# Tuning a nanobody against a Phytophthora DUF4219 protein

The target is a DUF4219 domain-containing protein from Phytophthora, and the sequence here may be just one domain of it. The site combines helical surface with nearby loops and mixes charged, polar and hydrophobic side chains.

Target: MMKWNSEKDFDGTNYTAWKTRVRAVMEANDLWDIATLRERPPRSGSRHDEDKFWHRERKAKAFLLETLTDDLVVSVGAKRYAYQVLEYLEQTYEAKTWGKSSGNA

Starting nanobody (VHH): QVQLVESGGGLVQAGGSLRLSCAASGSTSDTIVMGWYRQAPGKQRELVATIFDDDDLIYADSVKGRFTISRDNAKNTVYLQMNSLKPEDTAVYYCRHRIYEDDELVDYWGQGTQVTVSS

Computed backbone of the complex, before any changes:
Amino acid sequence: MMKWNSEKDFDGTNYTAWKTRVRAVMEANDLWDIATLRERPPRSGSRHDEDKFWHRERKAKAFLLETLTDDLVVSVGAKRYAYQVLEYLEQTYEAKTWGKSSGNA
Amino acid sequence: QVQLVESGGGLVQAGGSLRLSCAASGSTSDTIVMGWYRQAPGKQRELVATIFDDDDLIYADSVKGRFTISRDNAKNTVYLQMNSLKPEDTAVYYCRHRIYEDDELVDYWGQGTQVTVSS
């Protein structure tokens, strides 16, 4: 069970600190590479291997939503995949600091 | 290597329309995200619109209802239809593709196309 401190939820104003903590938790649970598409579904292989991947994908998305305030959950909750949630947050909130850094993937 | 070339910018009166195109050259079979950004003089670059490979969309609040992003996968091209243009839309517009290459995600950016909206 991944632990998350709700006092550290992303509210739109703490992007860098939030992403740093989220990455650490997800890496410790082997979910970060799925959430960033550095790991893709198995190209060849059984339905079983694909099902294991999509189970981890759903866990990645569920964790990301858990780390957001309710307003942000409403904004991104309908997105299908973890990477879409991450992309939305990065492009919406990191873009305000674009001249200082480009992406954290 | 992928190169992105924007086109369709120009000078237009307020209330007018423009259609931007961004053609990608090179191997682009694994494009995950396509998008448009803009930067006005003295301002930070901001997101305008994004389209994902499953056709899910993001629009900046300032352009919702006026701009439409779309794509043509056969031509490796993303479009931005800009209607009801305002002087505030004046900026250099940049195309972005995020592409999966050799098991890594890589961002490619165009050189930009100027859009100028006169009152």

Every structure here is a model of the two proteins together, and every outcome is a prediction from those models rather than a measurement. Numbering is sequential along each chain, with no antibody scheme applied. Each mutant is made from and compared with the current lead, which at first is the starting nanobody.

## D53I/R98K

In the binder's CDR2, Asp53 hydrogen bonds to target Tyr83, while Arg98 in CDR3 forms a salt bridge with target Glu87. The mutant ranks far lower, and the model cannot place it reliably. Isoleucine has no polar group, and lysine keeps arginine's charge without its broad hydrogen-bonding head, so either change could be responsible.

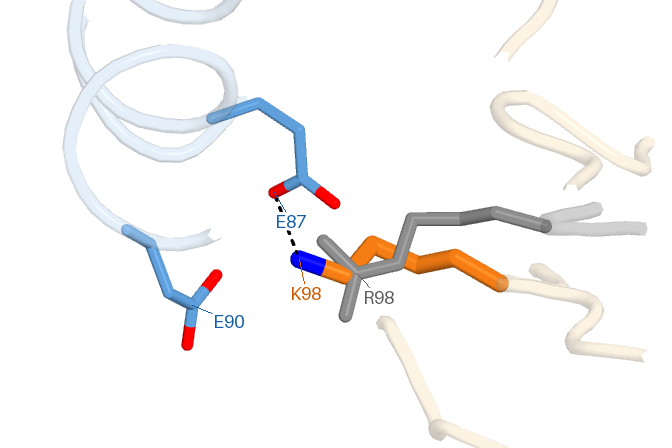
R98K is shown near target Glu87 and Glu90, with the old side chain gray, the new one orange and target residues blue. Here and below, any dashes link polar atoms that lie close in one sampled model; some don't hold up in repeat predictions, and the text doesn't count them.

## R96E

Binder Arg96, in CDR3, also pairs with target Glu87. Reversing its charge sends computed binding sharply down and leaves no dependable pose. The likely cause is that an attraction becomes a repulsion between carboxylates.

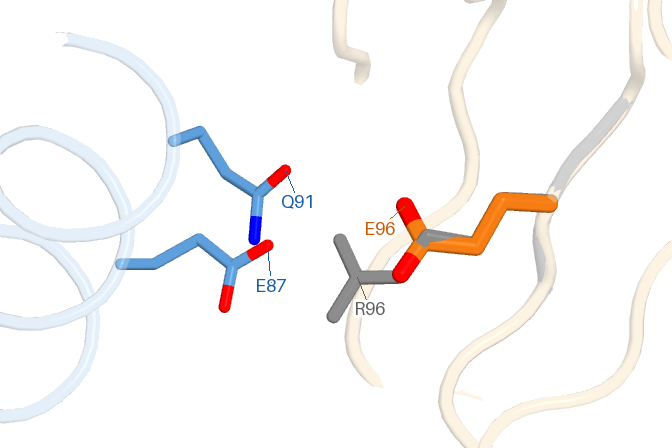
R96E is laid onto the lead's pose beside target Glu87 and Gln91.

## D30L/Y100A

Asp30 in CDR1 makes a salt bridge with target Arg40. Tyr100 in CDR3 lies against that same arginine and hydrogen bonds to the backbone of target Arg38. Replacing both is predicted to be very damaging, and the binder's placement becomes uncertain. The pair probably strips away the hold on this target loop, though their shares cannot be separated.

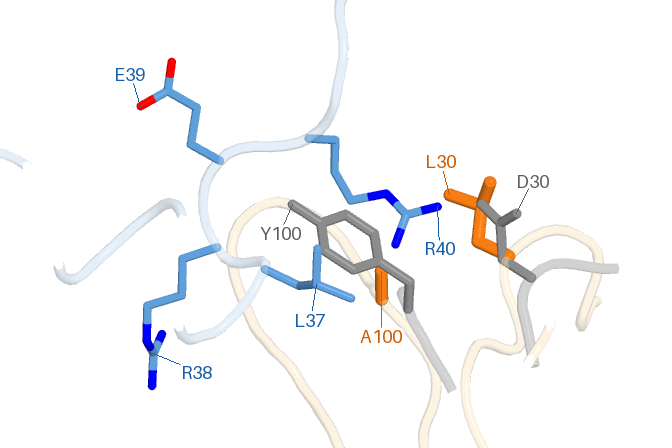
Y100A and D30L appear with target Leu37, Arg38, Glu39 and Arg40.

## D30N/D103N

Here amides replace binder Asp30, the partner of target Arg40, and CDR3's Asp103, which only grazes target Arg38. Predicted affinity is much lower, with no trustworthy complex. Asparagine nearly preserves aspartate's shape, which points to the loss of negative charge near a basic loop, without showing which position matters.

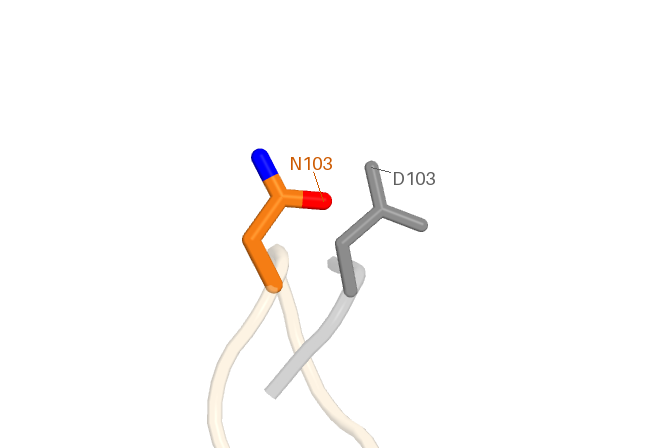
D103N is laid onto the lead's pose, with no target residue close enough to draw.

## F52K/R98I

Phe52 in CDR2 rests against target Tyr83, Gln84 and Glu87, and binder Arg98 pairs with that glutamate. This combination ranks far below the current lead and finds no settled orientation. Lysine might seem a suitable partner for the acid, but it apparently cannot make up for removing both the ring and the existing salt bridge.

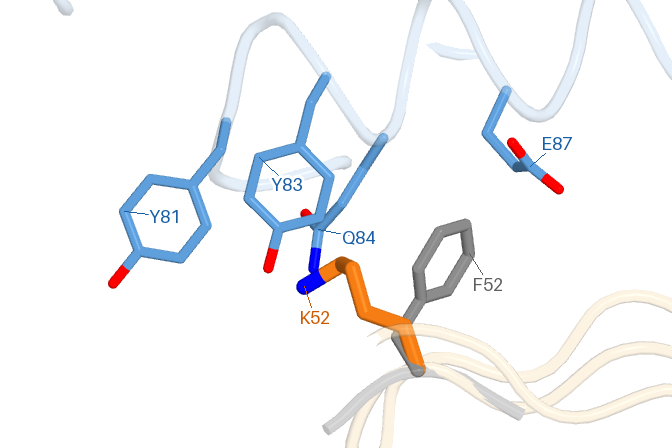
F52K is overlaid on the lead's pose near target Tyr81, Tyr83, Gln84 and Glu87.

## F52I

This time only binder Phe52 changes, giving up the ring that covers target Tyr83, Gln84 and Glu87. Computed binding goes down steeply, and no new contacts can be assigned. Hydrophobicity alone seems insufficient here, and isoleucine's branch next to the backbone may be a poor fit.

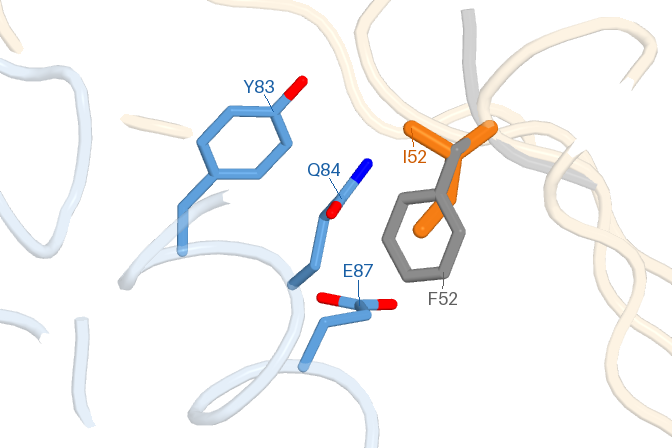
F52I is placed on the lead's pose with target Tyr83, Gln84 and Glu87.

## V33H/R98T

Both binder residues meet target Glu87, Val33 in CDR1 by packing and Arg98 by charge. The mutant has far lower predicted affinity and no convincing pose. Threonine cannot supply the salt bridge, and histidine may crowd the helix, but neither effect is isolated.

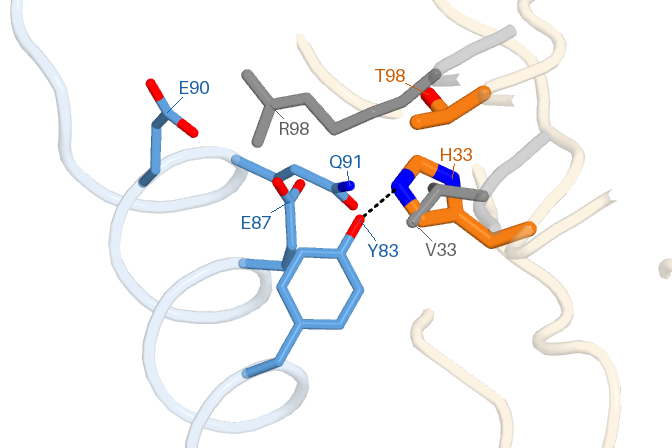
V33H and R98T are drawn with target Tyr83, Glu87, Glu90 and Gln91.

## Y100W

Binder Tyr100 leans on target Arg40 and bonds to the backbone of target Arg38. With tryptophan there, the design ranks lower. The indole contacts target Leu37, Arg38 and Arg40, but the hydrogen bond is gone. Broader packing apparently does not repay the loss of a well-placed polar contact.

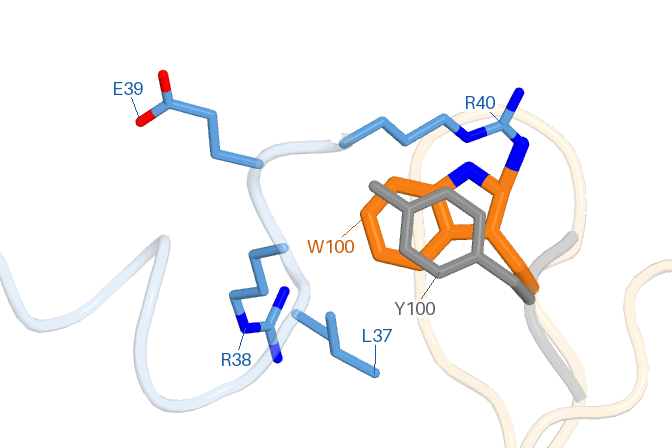
Y100W sits beside target Leu37, Arg38, Glu39 and Arg40.

## D30N/F52Y

Binder Asp30 loses the charge it offers target Arg40, and binder Phe52 gains a hydroxyl near target Tyr83, Gln84 and Glu87. Together these are predicted to be severely damaging, leaving the complex poorly defined. D30N has now appeared twice in low-ranking mutants, which casts suspicion on it, although burying a hydroxyl could also be costly.

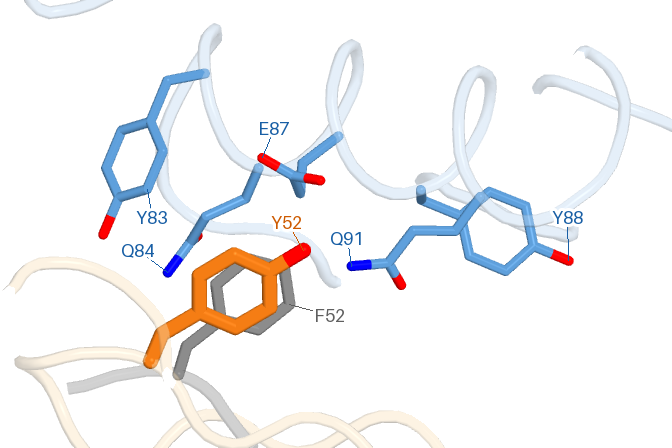
F52Y is shown among target Tyr83, Gln84, Glu87, Tyr88 and Gln91.

## V33A/F52L

Smaller hydrophobic residues replace binder Val33, which touches target Glu87, and binder Phe52, which spans target Tyr83, Gln84 and Glu87. Computed binding goes up, and this mutant becomes the current lead, with both changes carried forward.

The nanobody settles into a shifted position. Its Leu52 now rests on target Tyr88, while its Ala33 only brushes target Glu87 and Gln91. Binder Ile32 trades target Leu37 for Glu87, binder Thr50 meets target Gln91, and binder Asp54 gains a salt bridge with target Lys79. Framework Tyr37 and Leu47 stop packing against target Gln91.

Less bulk plausibly lets CDR2 reseat along the helix, and leucine branches farther from the backbone than isoleucine does. Neither change is tested alone, so the credit belongs to the pair.

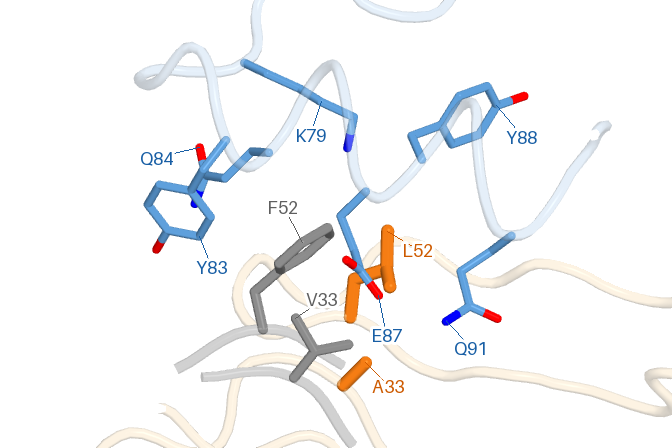
F52L and V33A appear with target Lys79, Tyr83, Gln84, Glu87, Tyr88 and Gln91.

## I32A/D54G

In the current lead, Ile32 of CDR1 contacts target Tyr83 and Glu87, and Asp54 of CDR2 pairs with target Lys79. Trimming both lowers predicted affinity greatly, and no reliable pose emerges. Lost packing, lost charge and the extra flexibility of glycine could all contribute.

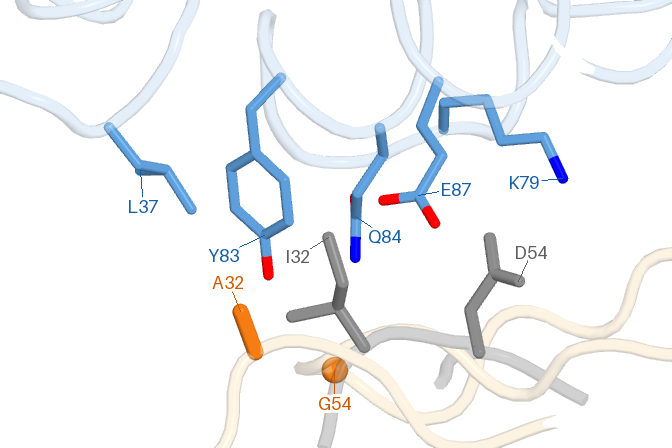
I32A and D54G are drawn with target Leu37, Lys79, Tyr83, Gln84 and Glu87.

## D30W/L52V

Binder Asp30 still bridges to target Arg40, and binder Leu52 lies on target Tyr88. This mutant ranks much lower, with its orientation unresolved. Tryptophan cannot form the salt bridge, and valine may be too short to reach the tyrosine.

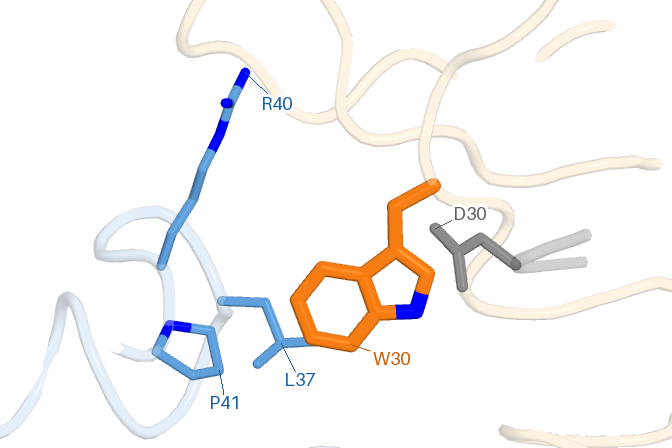
D30W is shown near target Leu37, Arg40 and Pro41.

## L52I/I58T

In CDR2, Leu52 and Ile58 both contact target Tyr88, and the latter also reaches target Gln91. Changing them drives computed binding far down and leaves no clear interface. Every mutant with a beta-branched residue at binder position 52 has fared badly, suggesting a shape problem, though polar threonine may weaken the same patch.

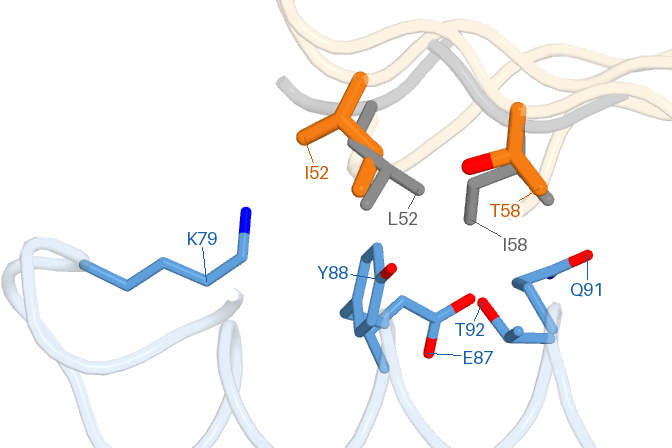
L52I and I58T are laid onto the lead's pose by target Lys79, Glu87, Tyr88, Gln91 and Thr92.

## D53Y/I58G

Binder Asp53 now hydrogen bonds to target Tyr83 and Gln84, while binder Ile58 covers target Tyr88 and Gln91. The pair of changes is predicted to be highly damaging, and the model offers no firm placement. Tyrosine is probably too large to reproduce aspartate's bonds, and glycine leaves no side chain to pack.

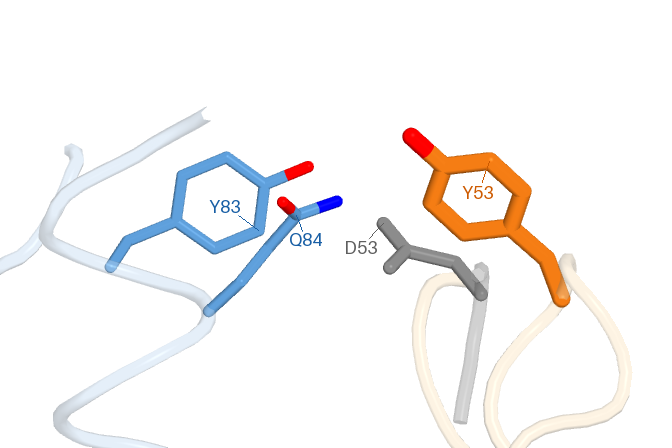
D53Y is overlaid on the lead's pose next to target Tyr83 and Gln84.

## D54N/Y100F

Binder Asp54 pairs with target Lys79. Binder Tyr100, in the current lead, bonds to the backbone of target Leu37 and lies against target Leu37 and Arg40. Predicted affinity is far lower, with no secure pose. Since both side chains keep roughly their shape, the missing charge, the missing hydroxyl or both are the likely cause.

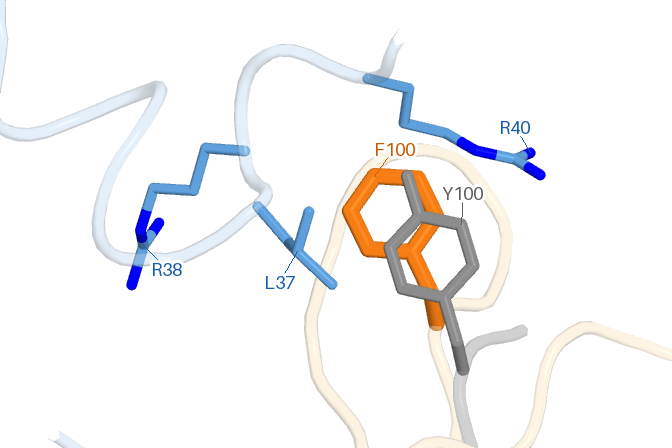
Y100F appears beside target Leu37, Arg38 and Arg40.

## L105F

Leu105 in CDR3 makes only glancing contact with target Thr36 and Leu37. Phenylalanine is predicted to be advantageous, and this mutant takes over as the current lead.

The new ring packs against target Leu37 and Tyr83, and binder Asp53 also gains packing against that tyrosine. As the only change, L105F earns the credit. The larger, flat side chain probably fills space between the target's loop and helix that leucine leaves open, at no cost in polar groups.

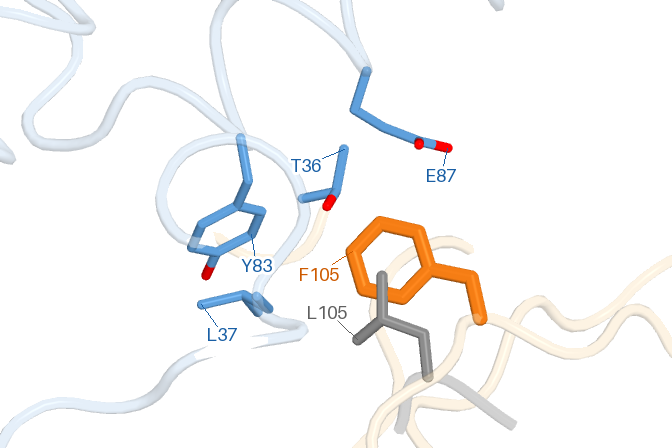
L105F is drawn with target Thr36, Leu37, Tyr83 and Glu87.

## A33G/I58V

Binder Ala33 scarcely reaches target Glu87, and binder Ile58 sits against target Tyr88 and Gln91. Removing a carbon from each is predicted to be tolerated: the mutant ranks about level, and neither change is kept.

Binder Val58 holds the same partners and adds target Thr92, while binder Gly33 has no consistent contact. Elsewhere, binder Asp56 gains packing against target Tyr88, but binder Arg96 loses a hydrogen bond to target Gln91 and binder Arg98 loses packing against target Glu87. These gains and losses may simply cancel.

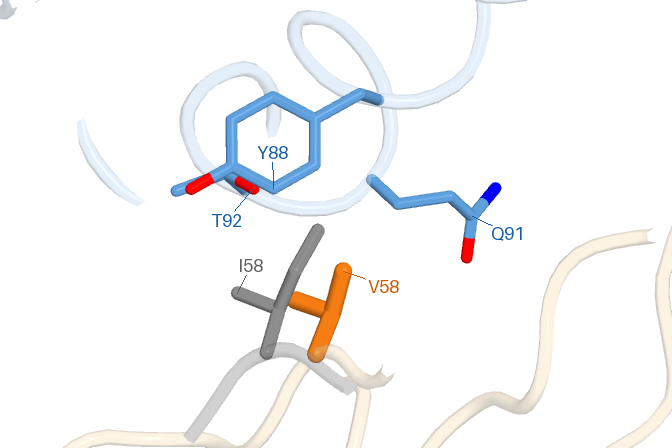
I58V is shown with target Tyr88, Gln91 and Thr92.

## I32N/D53L

Binder Ile32 touches target Glu87, and binder Asp53 bonds to target Tyr83 and Gln84 while resting against the tyrosine. Computed binding falls a long way, with no credible pose. Each change reverses the character of a contact, making a packing residue polar and a hydrogen-bonding residue greasy, so either could explain it.

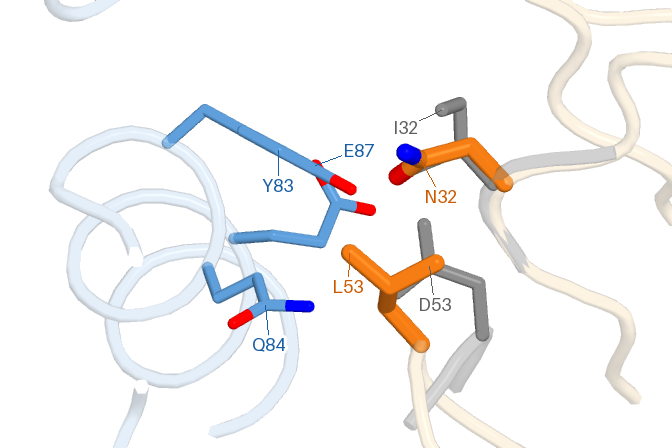
D53L and I32N are placed on the lead's pose near target Tyr83, Gln84 and Glu87.

## L52M/D53T

Of these CDR2 neighbors, Leu52 contacts target Tyr88 and Asp53 engages target Tyr83 and Gln84. The mutant ranks far lower and cannot be positioned with confidence. Flexible methionine may fit less snugly than leucine, and threonine's hydroxyl may be a poor substitute for a carboxylate.

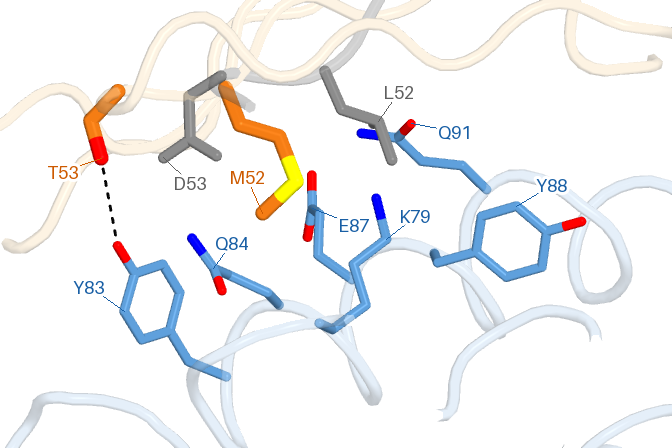
L52M and D53T appear with target Lys79, Tyr83, Gln84, Glu87, Tyr88 and Gln91.

## The resulting design: V33A/F52L/L105F

The best design overall carries V33A/F52L/L105F. It ranks far higher than the starting nanobody, although confidence in its modeled interface is only moderate.

Final nanobody: QVQLVESGGGLVQAGGSLRLSCAASGSTSDTIAMGWYRQAPGKQRELVATILDDDDLIYADSVKGRFTISRDNAKNTVYLQMNSLKPEDTAVYYCRHRIYEDDEFVDYWGQGTQVTVSS

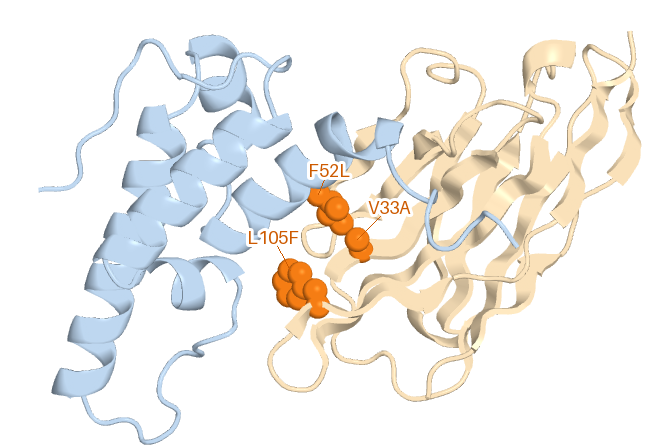
The whole final complex shows the target in pale blue and the binder in pale orange, with the V33A, F52L and L105F side chains as orange spheres.

## What this target wants from a binder

The predictions favor hydrophobic side chains of carefully matched shape. Binder Phe105 spans target Leu37 and Tyr83, binder Leu52 and Ile58 share target Tyr88, and binder Ile32 rests against target Glu87. In the binder, leucine at 52 is favored together with a small residue at 33, and valine at 58 is tolerated alongside glycine at 33.

Around that packing, they favor complementary polar groups. An acidic CDR2 sets Asp54 and Asp56 against target Lys79, and its Asp53 bonds to target Tyr83 and Gln84. Binder Arg98 pairs with target Glu87 and Glu90, while binder Tyr37, Thr50 and Arg96 hydrogen bond to target Gln91. At the basic loop, binder Tyr100 holds the target backbone and binder Glu104 meets target Arg38.

Single changes argue against glutamate at binder position 96, isoleucine at 52 and tryptophan at 100. Paired changes suggest, less directly, keeping binder Ile32, Asp53, Asp54 and Arg98. The same goes for binder Asp30, even though it is not among the final design's main contacts. Similar size is no guarantee of safety here, since even mutants that mainly drop a charge or a hydroxyl have much lower predicted affinity.